The binder covers a mostly helical face of its target, a PadR family transcriptional regulator from Corynebacterium. Greasy and aromatic side chains lie across the middle of this face, an acidic patch and a proline-containing loop lie at its margins, and an arginine-rich loop runs along one side. All structures here are modelled, and each reported effect is likewise computed, from how a structure prediction model rates the interface; nothing is measured.

Target sequence: MGKRPPFDDGSVPDVALAILLSLGEPRHGYSIMQYLQENTEGALTLGPASAYTTLKKLNEAGFIEEVESDSRRRLYRITESGAVVAERNVTKRRQFIAWAEQLLQEVQQ

Starting binder: QTREDRIYERFRAQVRREVRRMLRRLRRRGGSAPPPEIQEVVQALYYFLGEPVPPPTSPEELEAQLERLLRLLQ

Folding the sequences together gives this model.
Amino acid sequence: MGKRPPFDDGSVPDVALAILLSLGEPRHGYSIMQYLQENTEGALTLGPASAYTTLKKLNEAGFIEEVESDSRRRLYRITESGAVVAERNVTKRRQFIAWAEQLLQEVQQ
Amino acid sequence: QTREDRIYERFRAQVRREVRRMLRRLRRRGGSAPPPEIQEVVQALYYFLGEPVPPPTSPEELEAQLERLLRLLQ
């Protein structure tokens, strides 16, 4: 019995999705945390522990890849399969929010 | 001096703080086996620094790995 790749059901947690979405352009792993902190106004708290364990899993799943490295600081970008997974996961969340908002209006009435 | 260098230095400072926190937890816990959650983080950090390490066989080995990370990140 072989080991399953990470995220083999196509679902990714919020941290993984956020990292994927930050990598439409190549970025250094260390700059992803700064980028996300700035662009979510702190709503997504991401320390080095969760960032790098998630980066490793995304790399193992083939959803990101290391690109040209200047030998000291590695750059990453989203792969085609990573982009498909990211879009799918955004769509699922959008559908859930639409459903939830309809029900919430009924609760508030 | 660049914005990139400042971001990298903030990252290094964050990692040092997290490693120190993990060291304190590890030393305080005791026990006979390395905590898996700390082990996972340590292995990921070494992987992305280009110096992968084998899984530790004891909490003492994990402690040494954490102490070495602090030296690498000075």
């Amino acid at each position: 019995m072989g080991k399953r790749p990470p995220f083999d059901d196509g679902s990714v947690p919020d941290v993984a999705l956020a990292i994927l979405l930050s990598l439409g352009e190549p970025r250094h792993g260390y700059s992803i945390m700064q980028y996300l902190q700035e662009n979510t106004e702190g709503a997504l708290t991401l320390g080095p522990a969760s960032a790098y364990t998630t980066l490793k899993k995304l790399n193992e799943a083939g959803f990101i890849e290391e690109v040209e490295s200047d030998s000291r600081r590695r750059l990453y970008r989203i792969t085609e399969s990573g982009a498909v997974v990211a879009e799918r996961n955004v769509t699922k969340r959008r559908q859930f929010i639409a459903w939830a908002e309809q029900l919430l209006q009924e609760v508030q009435q | 001096q660049t914005r990139e260098d400042r971001i990298y230095e903030r990252f290094r400072a964050q990692v040092r703080r997290e490693v120190r926190r993990m060291l304190r937890r590890l030393r305080r816990r005791g026990g006979s086996a390395p905590p898996p959650e700390i082990q996972e983080v340590v292995q990921a950090l070494y992987y992305f620094l280009g110096e992968p390490v084998p899984p530790p066989t004891s909490p003492e080995e994990l402690e040494a790995q954490l102490e070495r990370l602090l030296r690498l990140l000075q």

In the starting model, two binder helices share the work. In helix 1, R3 pairs with target E38, E4 hydrogen-bonds to target H28 and Y30, and D5 forms a salt bridge with target R73. Further along, I7, Y8 and F11 cover target Y30 and its neighbours, while Q14, V15 and E18 reach target P48. In helix 2, E40, V41, A44, Y47 and F48 lie over a target surface running from A49 through Y52 and T53 to K56. Helix 3 makes no notable contact.

### V15A

V15A trims a side chain in helix 1, and the substitution is predicted to be beneficial against the starting design. Both valine and alanine rest on target P48, so the contact survives the loss of bulk. Binder F11 now also reaches P48, while Y47 no longer touches target K56. A plausible reading is that a smaller residue allows a closer fit beside the proline. V15A is carried forward.

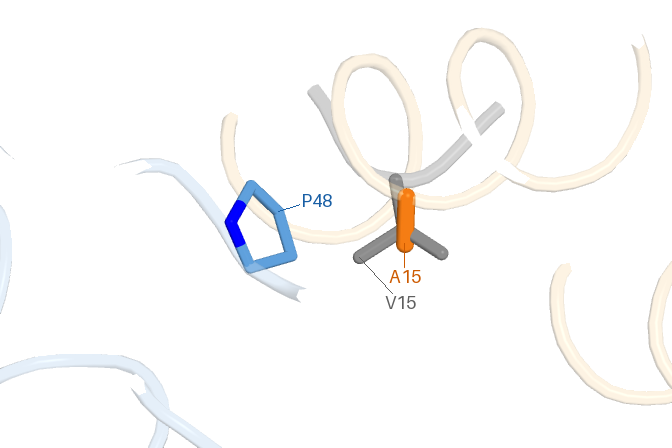
V15A beside target P48, with the old side chain in gray, the new one in orange and the target in blue. Throughout, dashed lines are the polar contacts of just the one model drawn; the discussion ignores those that don't recur across predictions.

### E4D

E4D, near the start of helix 1, shortens an acidic side chain by one carbon. It is predicted to be neutral, and the running best is unchanged. Glutamate hydrogen-bonds to target H28 and Y30; aspartate keeps only the bond to Y30. The binder also settles slightly differently: A44 and L45 gain contact with target P48, while D5 loses its salt bridge with R73 and F11 loses P48 and Y52. These gains and losses may roughly cancel.

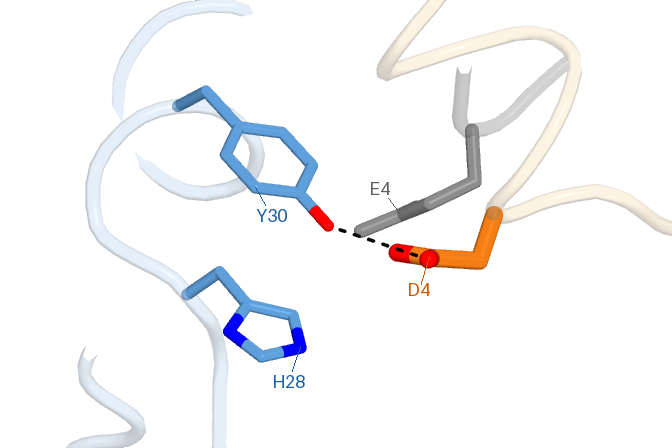
E4D near target H28 and Y30.

### E4L + F11W + V41F + Y47L

This variant changes two residues in each of the first two helices: E4L and F11W, then V41F and Y47L. It ranks far worse than the running best and is dropped. In the running best, E4 hydrogen-bonds to target H28 and Y30, F11 lies among Y30, M33, P48 and Y52, V41 touches A49 and T53, and Y47 hydrogen-bonds to N59. The variant has no reliably placed complex, so its new contacts cannot be read. Leucine at position 4 cannot replace the acid's hydrogen bonds, which may contribute, but the four effects are not separable.

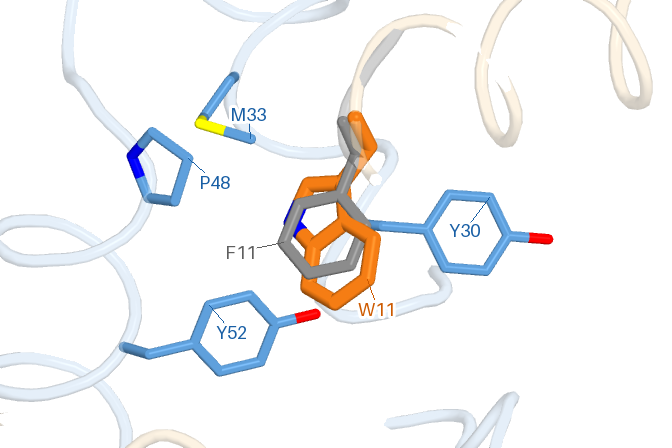
F11W, with the variant laid onto the earlier design's pose, among target Y30, M33, P48 and Y52.

### A44I

A44I enlarges a small residue in the middle of helix 2. Predicted affinity falls sharply, and the running best stands. Alanine sits against target Y52, T53 and K56; with isoleucine, the model no longer places the binder with any confidence. As this is the only change, the loss belongs to it. The likely reason is size: the space that fits alanine may not admit a larger branched side chain.

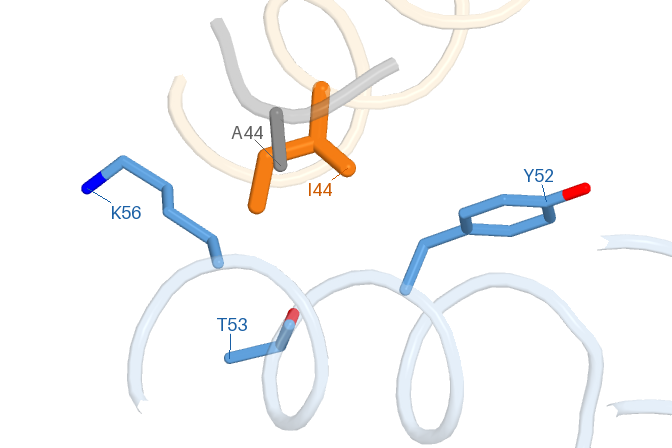
A44I facing target Y52, T53 and K56.

### E4V + Y8F + E18D + V41F

Three substitutions fall in helix 1, E4V, Y8F and E18D, and one in helix 2, V41F. Together they are predicted to weaken binding severely, so the variant is not kept. The running best has E4 bonded to target H28 and Y30, Y8 against Y30 and R73, E18 bonded to the backbone of A49, and V41 against A49 and T53. None of these can be traced in the variant, whose predicted placement is unreliable. Valine does remove the charge and hydrogen-bonding ability of E4, but no single change can be blamed.

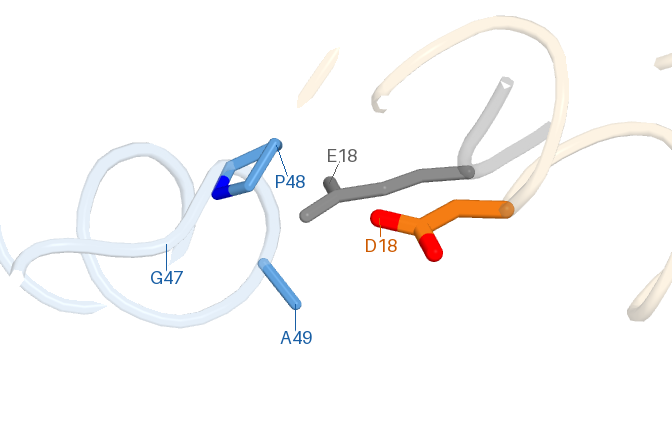
E18D, one of four substitutions in this variant, near target G47, P48 and A49.

### E18D

E18D, towards the far end of helix 1's contact surface, is now tested alone. It underperforms the running best in silico, by a clear but not extreme margin, and is set aside. Glutamate lies against target P48 and A49 and its side chain hydrogen-bonds to the backbone of A49. Aspartate only grazes both residues and loses that bond. The charge is unchanged, so the shorter reach is the probable cause. A new contact between binder Y47 and target K56 does not compensate.

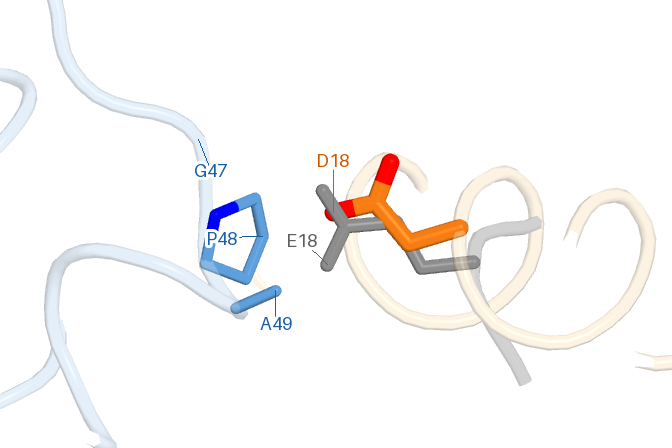
E18D on its own, near target G47, P48 and A49.

### E4D + Q14L + V19A + M22A

All four substitutions lie in helix 1: E4D, Q14L, V19A and M22A. The variant is predicted to strengthen binding and becomes the running best. D4 keeps its hydrogen bond to target Y30 but not the one to H28, and L14 touches P48 more lightly than Q14 did. Positions 19 and 22 have no lasting target contact before or after. The binder again shifts, bringing A44 and L45 to P48 and Q43 to Y52, at the cost of D5's salt bridge with R73. E4D alone was neutral, so the gain seems to need the other changes, but the contacts do not show which.

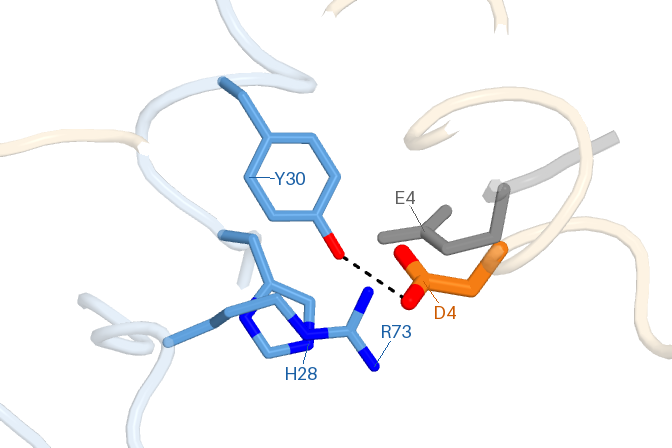
E4D, one of four substitutions in this variant, near target H28, Y30 and R73.

### I7V + R10K + F11L + L14R

This helix 1 variant combines I7V, R10K, F11L and L14R. It ranks far worse than the running best, which is retained. V7 keeps target Q34 but loses Y30 and S31. K10 gives up R10's hydrogen bond to Q34 and salt bridge with E38. L11 still covers Y30 and M33, and R14 moves onto G47. D4 also ends up near the like-charged E38. Loss of favourable charge pairing is one likely contributor, though the substitutions cannot be ranked against each other.

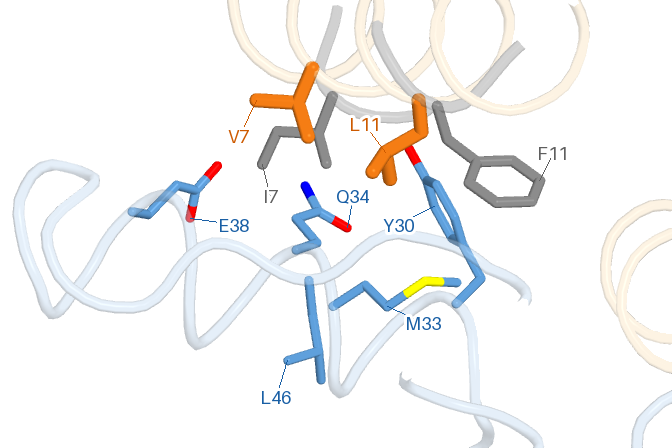
I7V and F11L, with the old binder laid onto the new pose, near target Y30, M33, Q34, E38 and L46.

### L45G

L45G removes an entire side chain from helix 2. The substitution outperforms the running best in silico and is carried forward. Leucine rests on target P48, whereas glycine makes no lasting contact. Elsewhere, D4 and D5 both gain salt bridges with target R73 and F11 regains P48, while R10 loses its hydrogen bond to Q34. Removing bulk may let the binder settle where its acids meet the arginine, although the local contacts alone do not explain the gain.

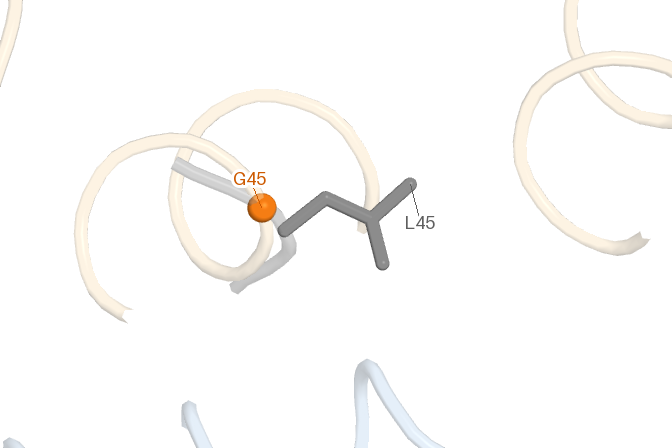
L45G, with the old binder laid onto the new pose; no target residue is close enough to be drawn.

### E18Q

E18Q in helix 1 replaces a carboxylate with an amide of nearly equal length. It is predicted to be strongly deleterious, leaving the running best in place. Glutamate lies on target P48 and A49 and bonds to the backbone of A49; with glutamine, the complex is not placed dependably. Since length barely changes, the lost negative charge is the probable cause. Together with E18D, this suggests that both charge and reach matter here.

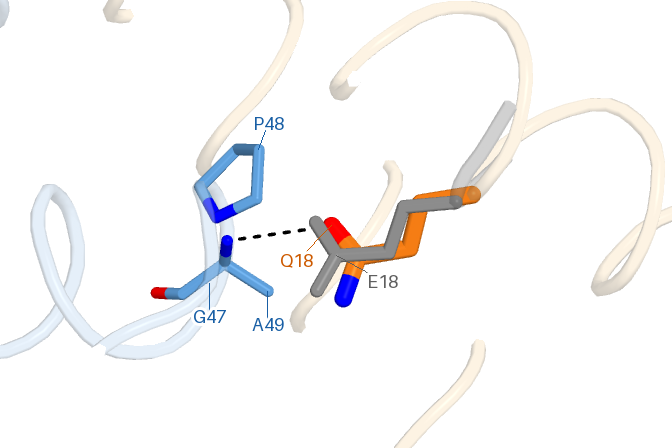
E18Q near target G47, P48 and A49.

### Y8W

Y8W exchanges one aromatic residue for a larger one in helix 1. Predicted affinity falls, and the tyrosine design remains the running best. Both side chains lie against target Y30 and R73. With tryptophan, however, D4 and D5 lose their salt bridges with R73, and D4 no longer rests on Y30. New contacts from R10, L14 and Q43 do not make up the difference. The larger ring system may crowd the acids away from the arginine.

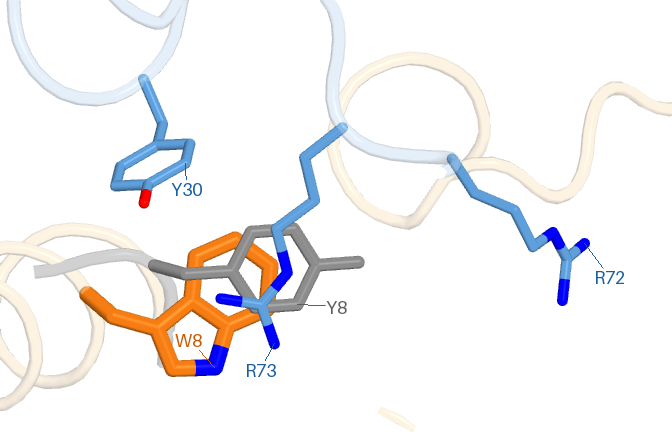
Y8W near target Y30, R72 and R73.

### E18R + E40Q + V41I + L49Y

E18R lies in helix 1, and E40Q, V41I and L49Y lie in helix 2. The combination ranks far worse, and the running best is unchanged. There, E18 bonds to the backbone of target A49, E40 hydrogen-bonds to T53, V41 covers A49 and L49 just brushes R72. The variant's complex is too uncertain for replacement contacts to be described. Reversing the charge at position 18 is a plausible contributor, given the result for E18Q, but the other three changes remain untested alone.

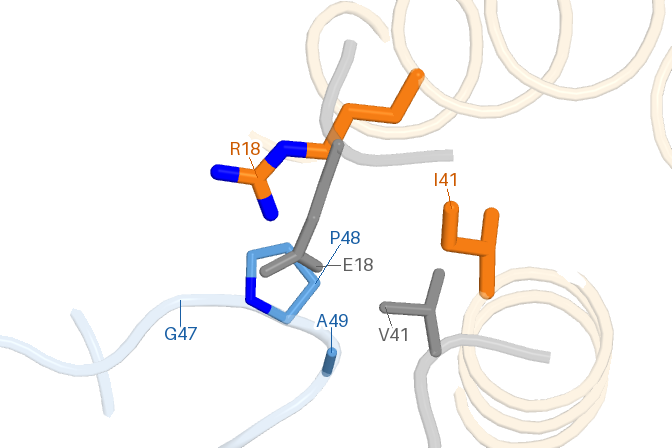
E18R and V41I near target G47, P48 and A49.

### D4E + Y8K + A15F + E40G

Three substitutions are in helix 1, D4E, Y8K and A15F, and one is in helix 2, E40G. The set is predicted to weaken binding greatly and is rejected. E4 loses D4's salt bridge with target R73 and its bond to H28. K8 still covers Y30 but sits near R73, F15 remains on P48, and G40 loses the hydrogen bond to T53. D5 also gives up R73. Placing a lysine near an arginine is unfavourable and may contribute, but the individual shares are unknown.

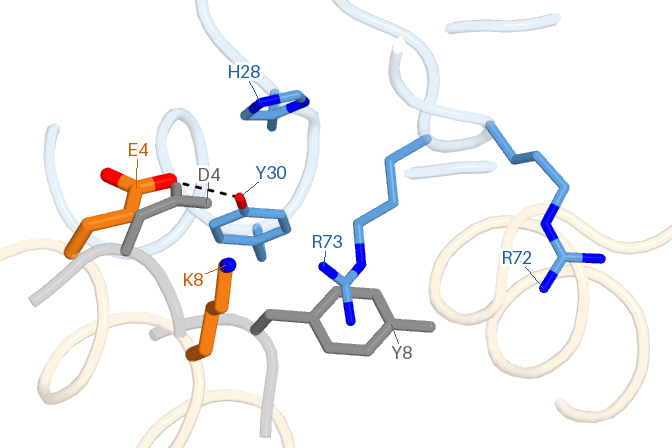
D4E and Y8K near target H28, Y30, R72 and R73.

### D4E + I7A + A33S + E67L

D4E and I7A alter helix 1, A33S a loop and E67L helix 3. This variant ranks worse than the running best, by a plain margin, and goes no further. E4 keeps the hydrogen bonds to target H28 and Y30 and the salt bridge with R73, but no longer rests on Y30. A7 keeps Y30 and Q34 but loses S31. Positions 33 and 67 touch nothing before or after. The smaller side chain at position 7 probably covers less surface, though its share is not isolated.

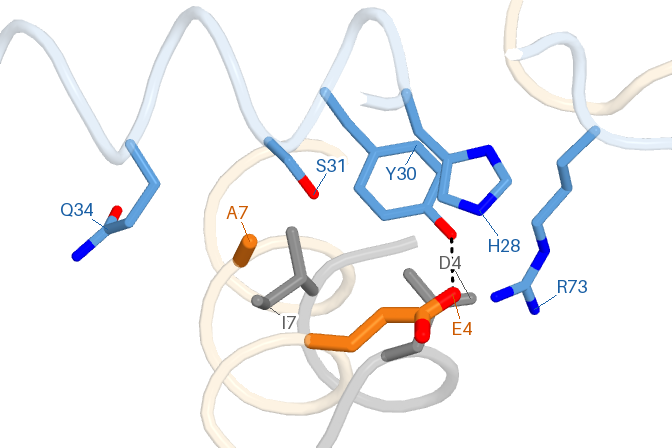
D4E and I7A near target H28, Y30, S31, Q34 and R73.

### Y47H

Y47H replaces a tyrosine in helix 2 with a smaller, more polar ring. It is predicted to be strongly deleterious, and the running best holds. Tyrosine covers target Y52, L55 and K56, hydrogen-bonds to Y76, and makes a hydrogen bond to R74 through its own backbone. Histidine keeps Y52 and Y76 but loses L55, K56 and the backbone bond. A smaller, more polar ring probably suits this partly greasy surface less well.

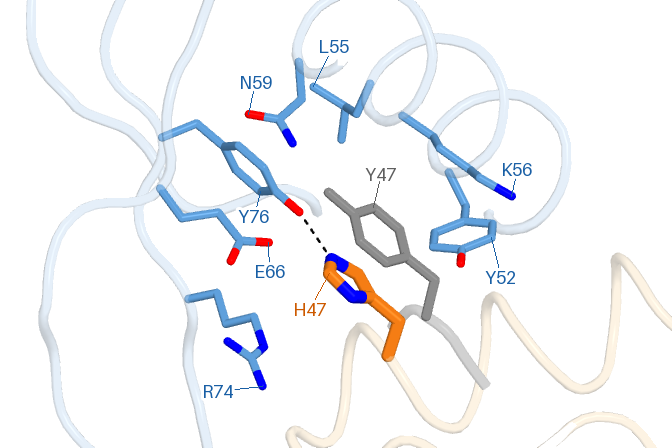
Y47H among target Y52, L55, K56, N59, E66, R74 and Y76.

### E51R

E51R reverses a charge in the loop after helix 2. Predicted affinity falls steeply, so glutamate is retained. E51 only skims target R72, and R51 makes no lasting contact. The damage appears elsewhere: E40 loses T53 and V41 loses A49. Because the nearby target loop carries R72, R73 and R74, repulsion between positive charges is the likely reason, even without a strong contact at this position.

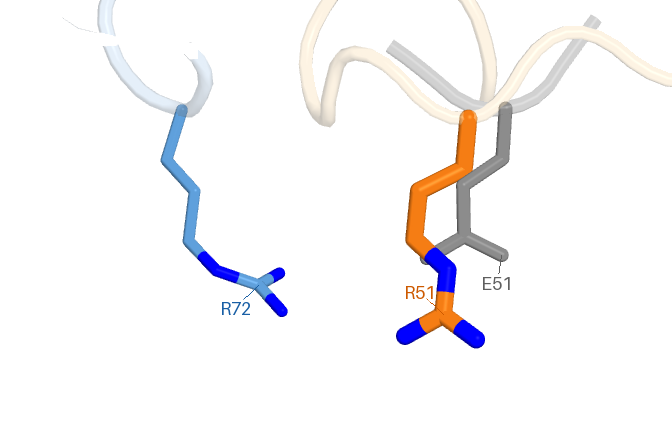
E51R near target R72.

### R10Y + F11M + E18G + Y47F

R10Y, F11M and E18G change helix 1, while Y47F changes helix 2. Together they are predicted to be severely deleterious, and the running best survives. R10 contributes little there, but F11 covers target Y30, M33, P48 and Y52, E18 bonds to the backbone of A49, and Y47 bonds to Y76. The model gives no trustworthy arrangement for the variant. Phenylalanine lacks tyrosine's hydroxyl and glycine lacks any acid, so lost polar contacts may contribute; the effects cannot be separated.

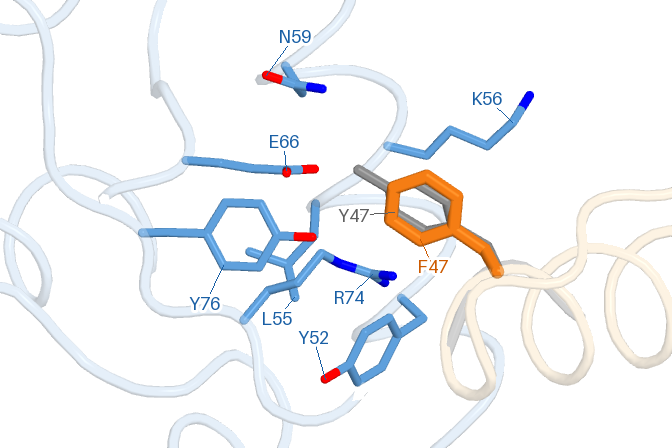
Y47F, with the variant laid onto the earlier design's pose, among target Y52, L55, K56, N59, E66, R74 and Y76.

### Y47W

Y47W puts a larger aromatic residue at the same helix 2 position. It ranks far worse than the running best, which keeps its tyrosine. Tryptophan still covers target Y52 and L55, gains contact with R74, and keeps a hydrogen bond to Y76. It loses K56 and the backbone bond to R74, as histidine does. Aromaticity alone is therefore not enough; the added bulk probably disturbs the fit.

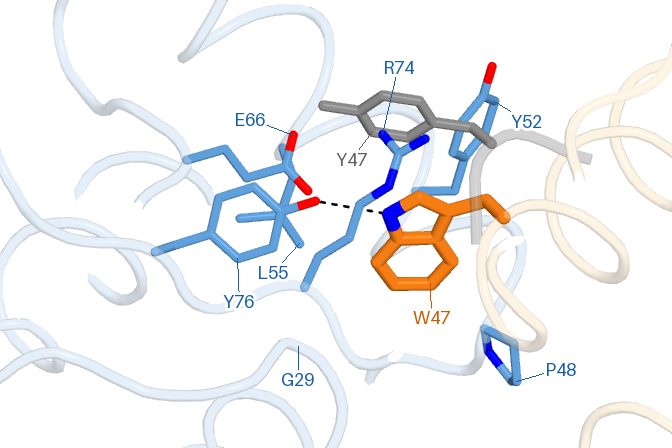
Y47W near target G29, P48, Y52, L55, E66, R74 and Y76.

### F11M + E40D + F48I + G50N

F11M lies in helix 1, E40D and F48I in helix 2, and G50N in the following loop. The variant greatly underperforms the running best in silico and is discarded. In the running best, F11 covers target Y30, M33, P48 and Y52, E40 bonds to T53, F48 rests on Y52, and G50 slightly touches S71 and R74. No dependable complex is predicted for the variant. Two aromatic rings are lost beside aromatic target residues, a possible cause that this combination cannot isolate.

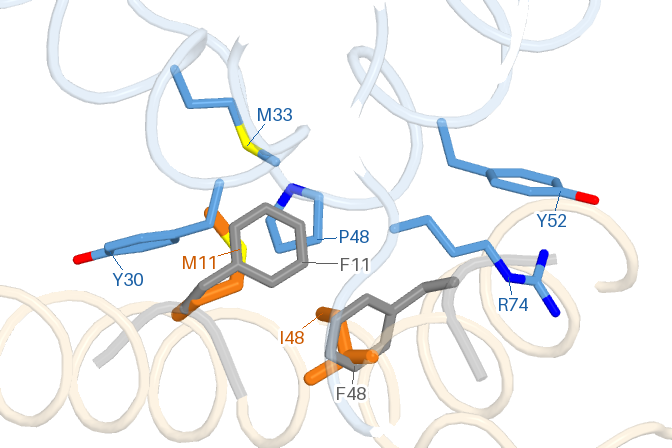
F11M and F48I near target Y30, M33, P48, Y52 and R74.

The best design overall is the one formed when L45G joins V15A, E4D, Q14L, V19A and M22A. It is predicted to bind far better than the starting design, with a confidently modelled interface.

Final binder: QTRDDRIYERFRALARREARRALRRLRRRGGSAPPPEIQEVVQAGYYFLGEPVPPPTSPEELEAQLERLLRLLQ

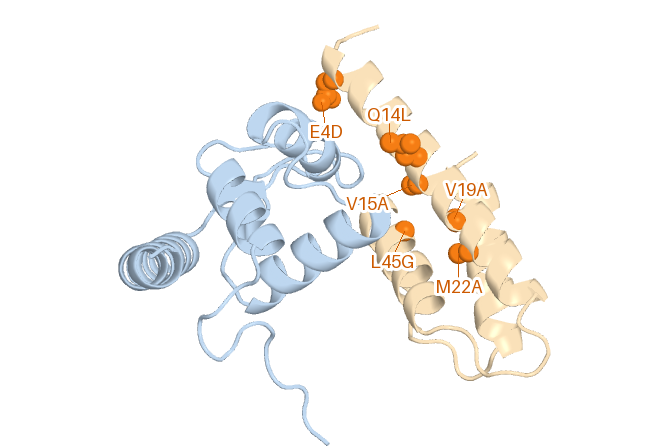
The whole final complex, with the target in pale blue, the binder in pale orange and the side chains that differ from the start as orange spheres.

### What this target wants from a binder

The predictions favor a binder whose first helix presents acids to target H28, Y30 and R73. Aspartate serves at positions 4 and 5, although glutamate at 4 is about equal when tested alone. Position 8 favors tyrosine over tryptophan. Isoleucine at 7 and phenylalanine at 11 cover the greasy centre around target Y30 and M33; their replacements fare poorly, but only in combinations. Position 15 favors alanine over valine against target P48. Position 18 calls for glutamate, with both its length and its charge.

In helix 2, position 44 needs a small alanine and position 47 a tyrosine, since histidine and tryptophan each fail clearly alone. Glycine is favored over leucine at 45. Keeping E40, V41 and F48 is prudent, though no single substitution tests them. The benefit of Q14L, V19A and M22A is known only jointly with E4D.

The main things to avoid are extra bulk at position 44, a shortened or uncharged side chain at position 18, and positive charge facing the target's arginine loop, as E51R shows most directly.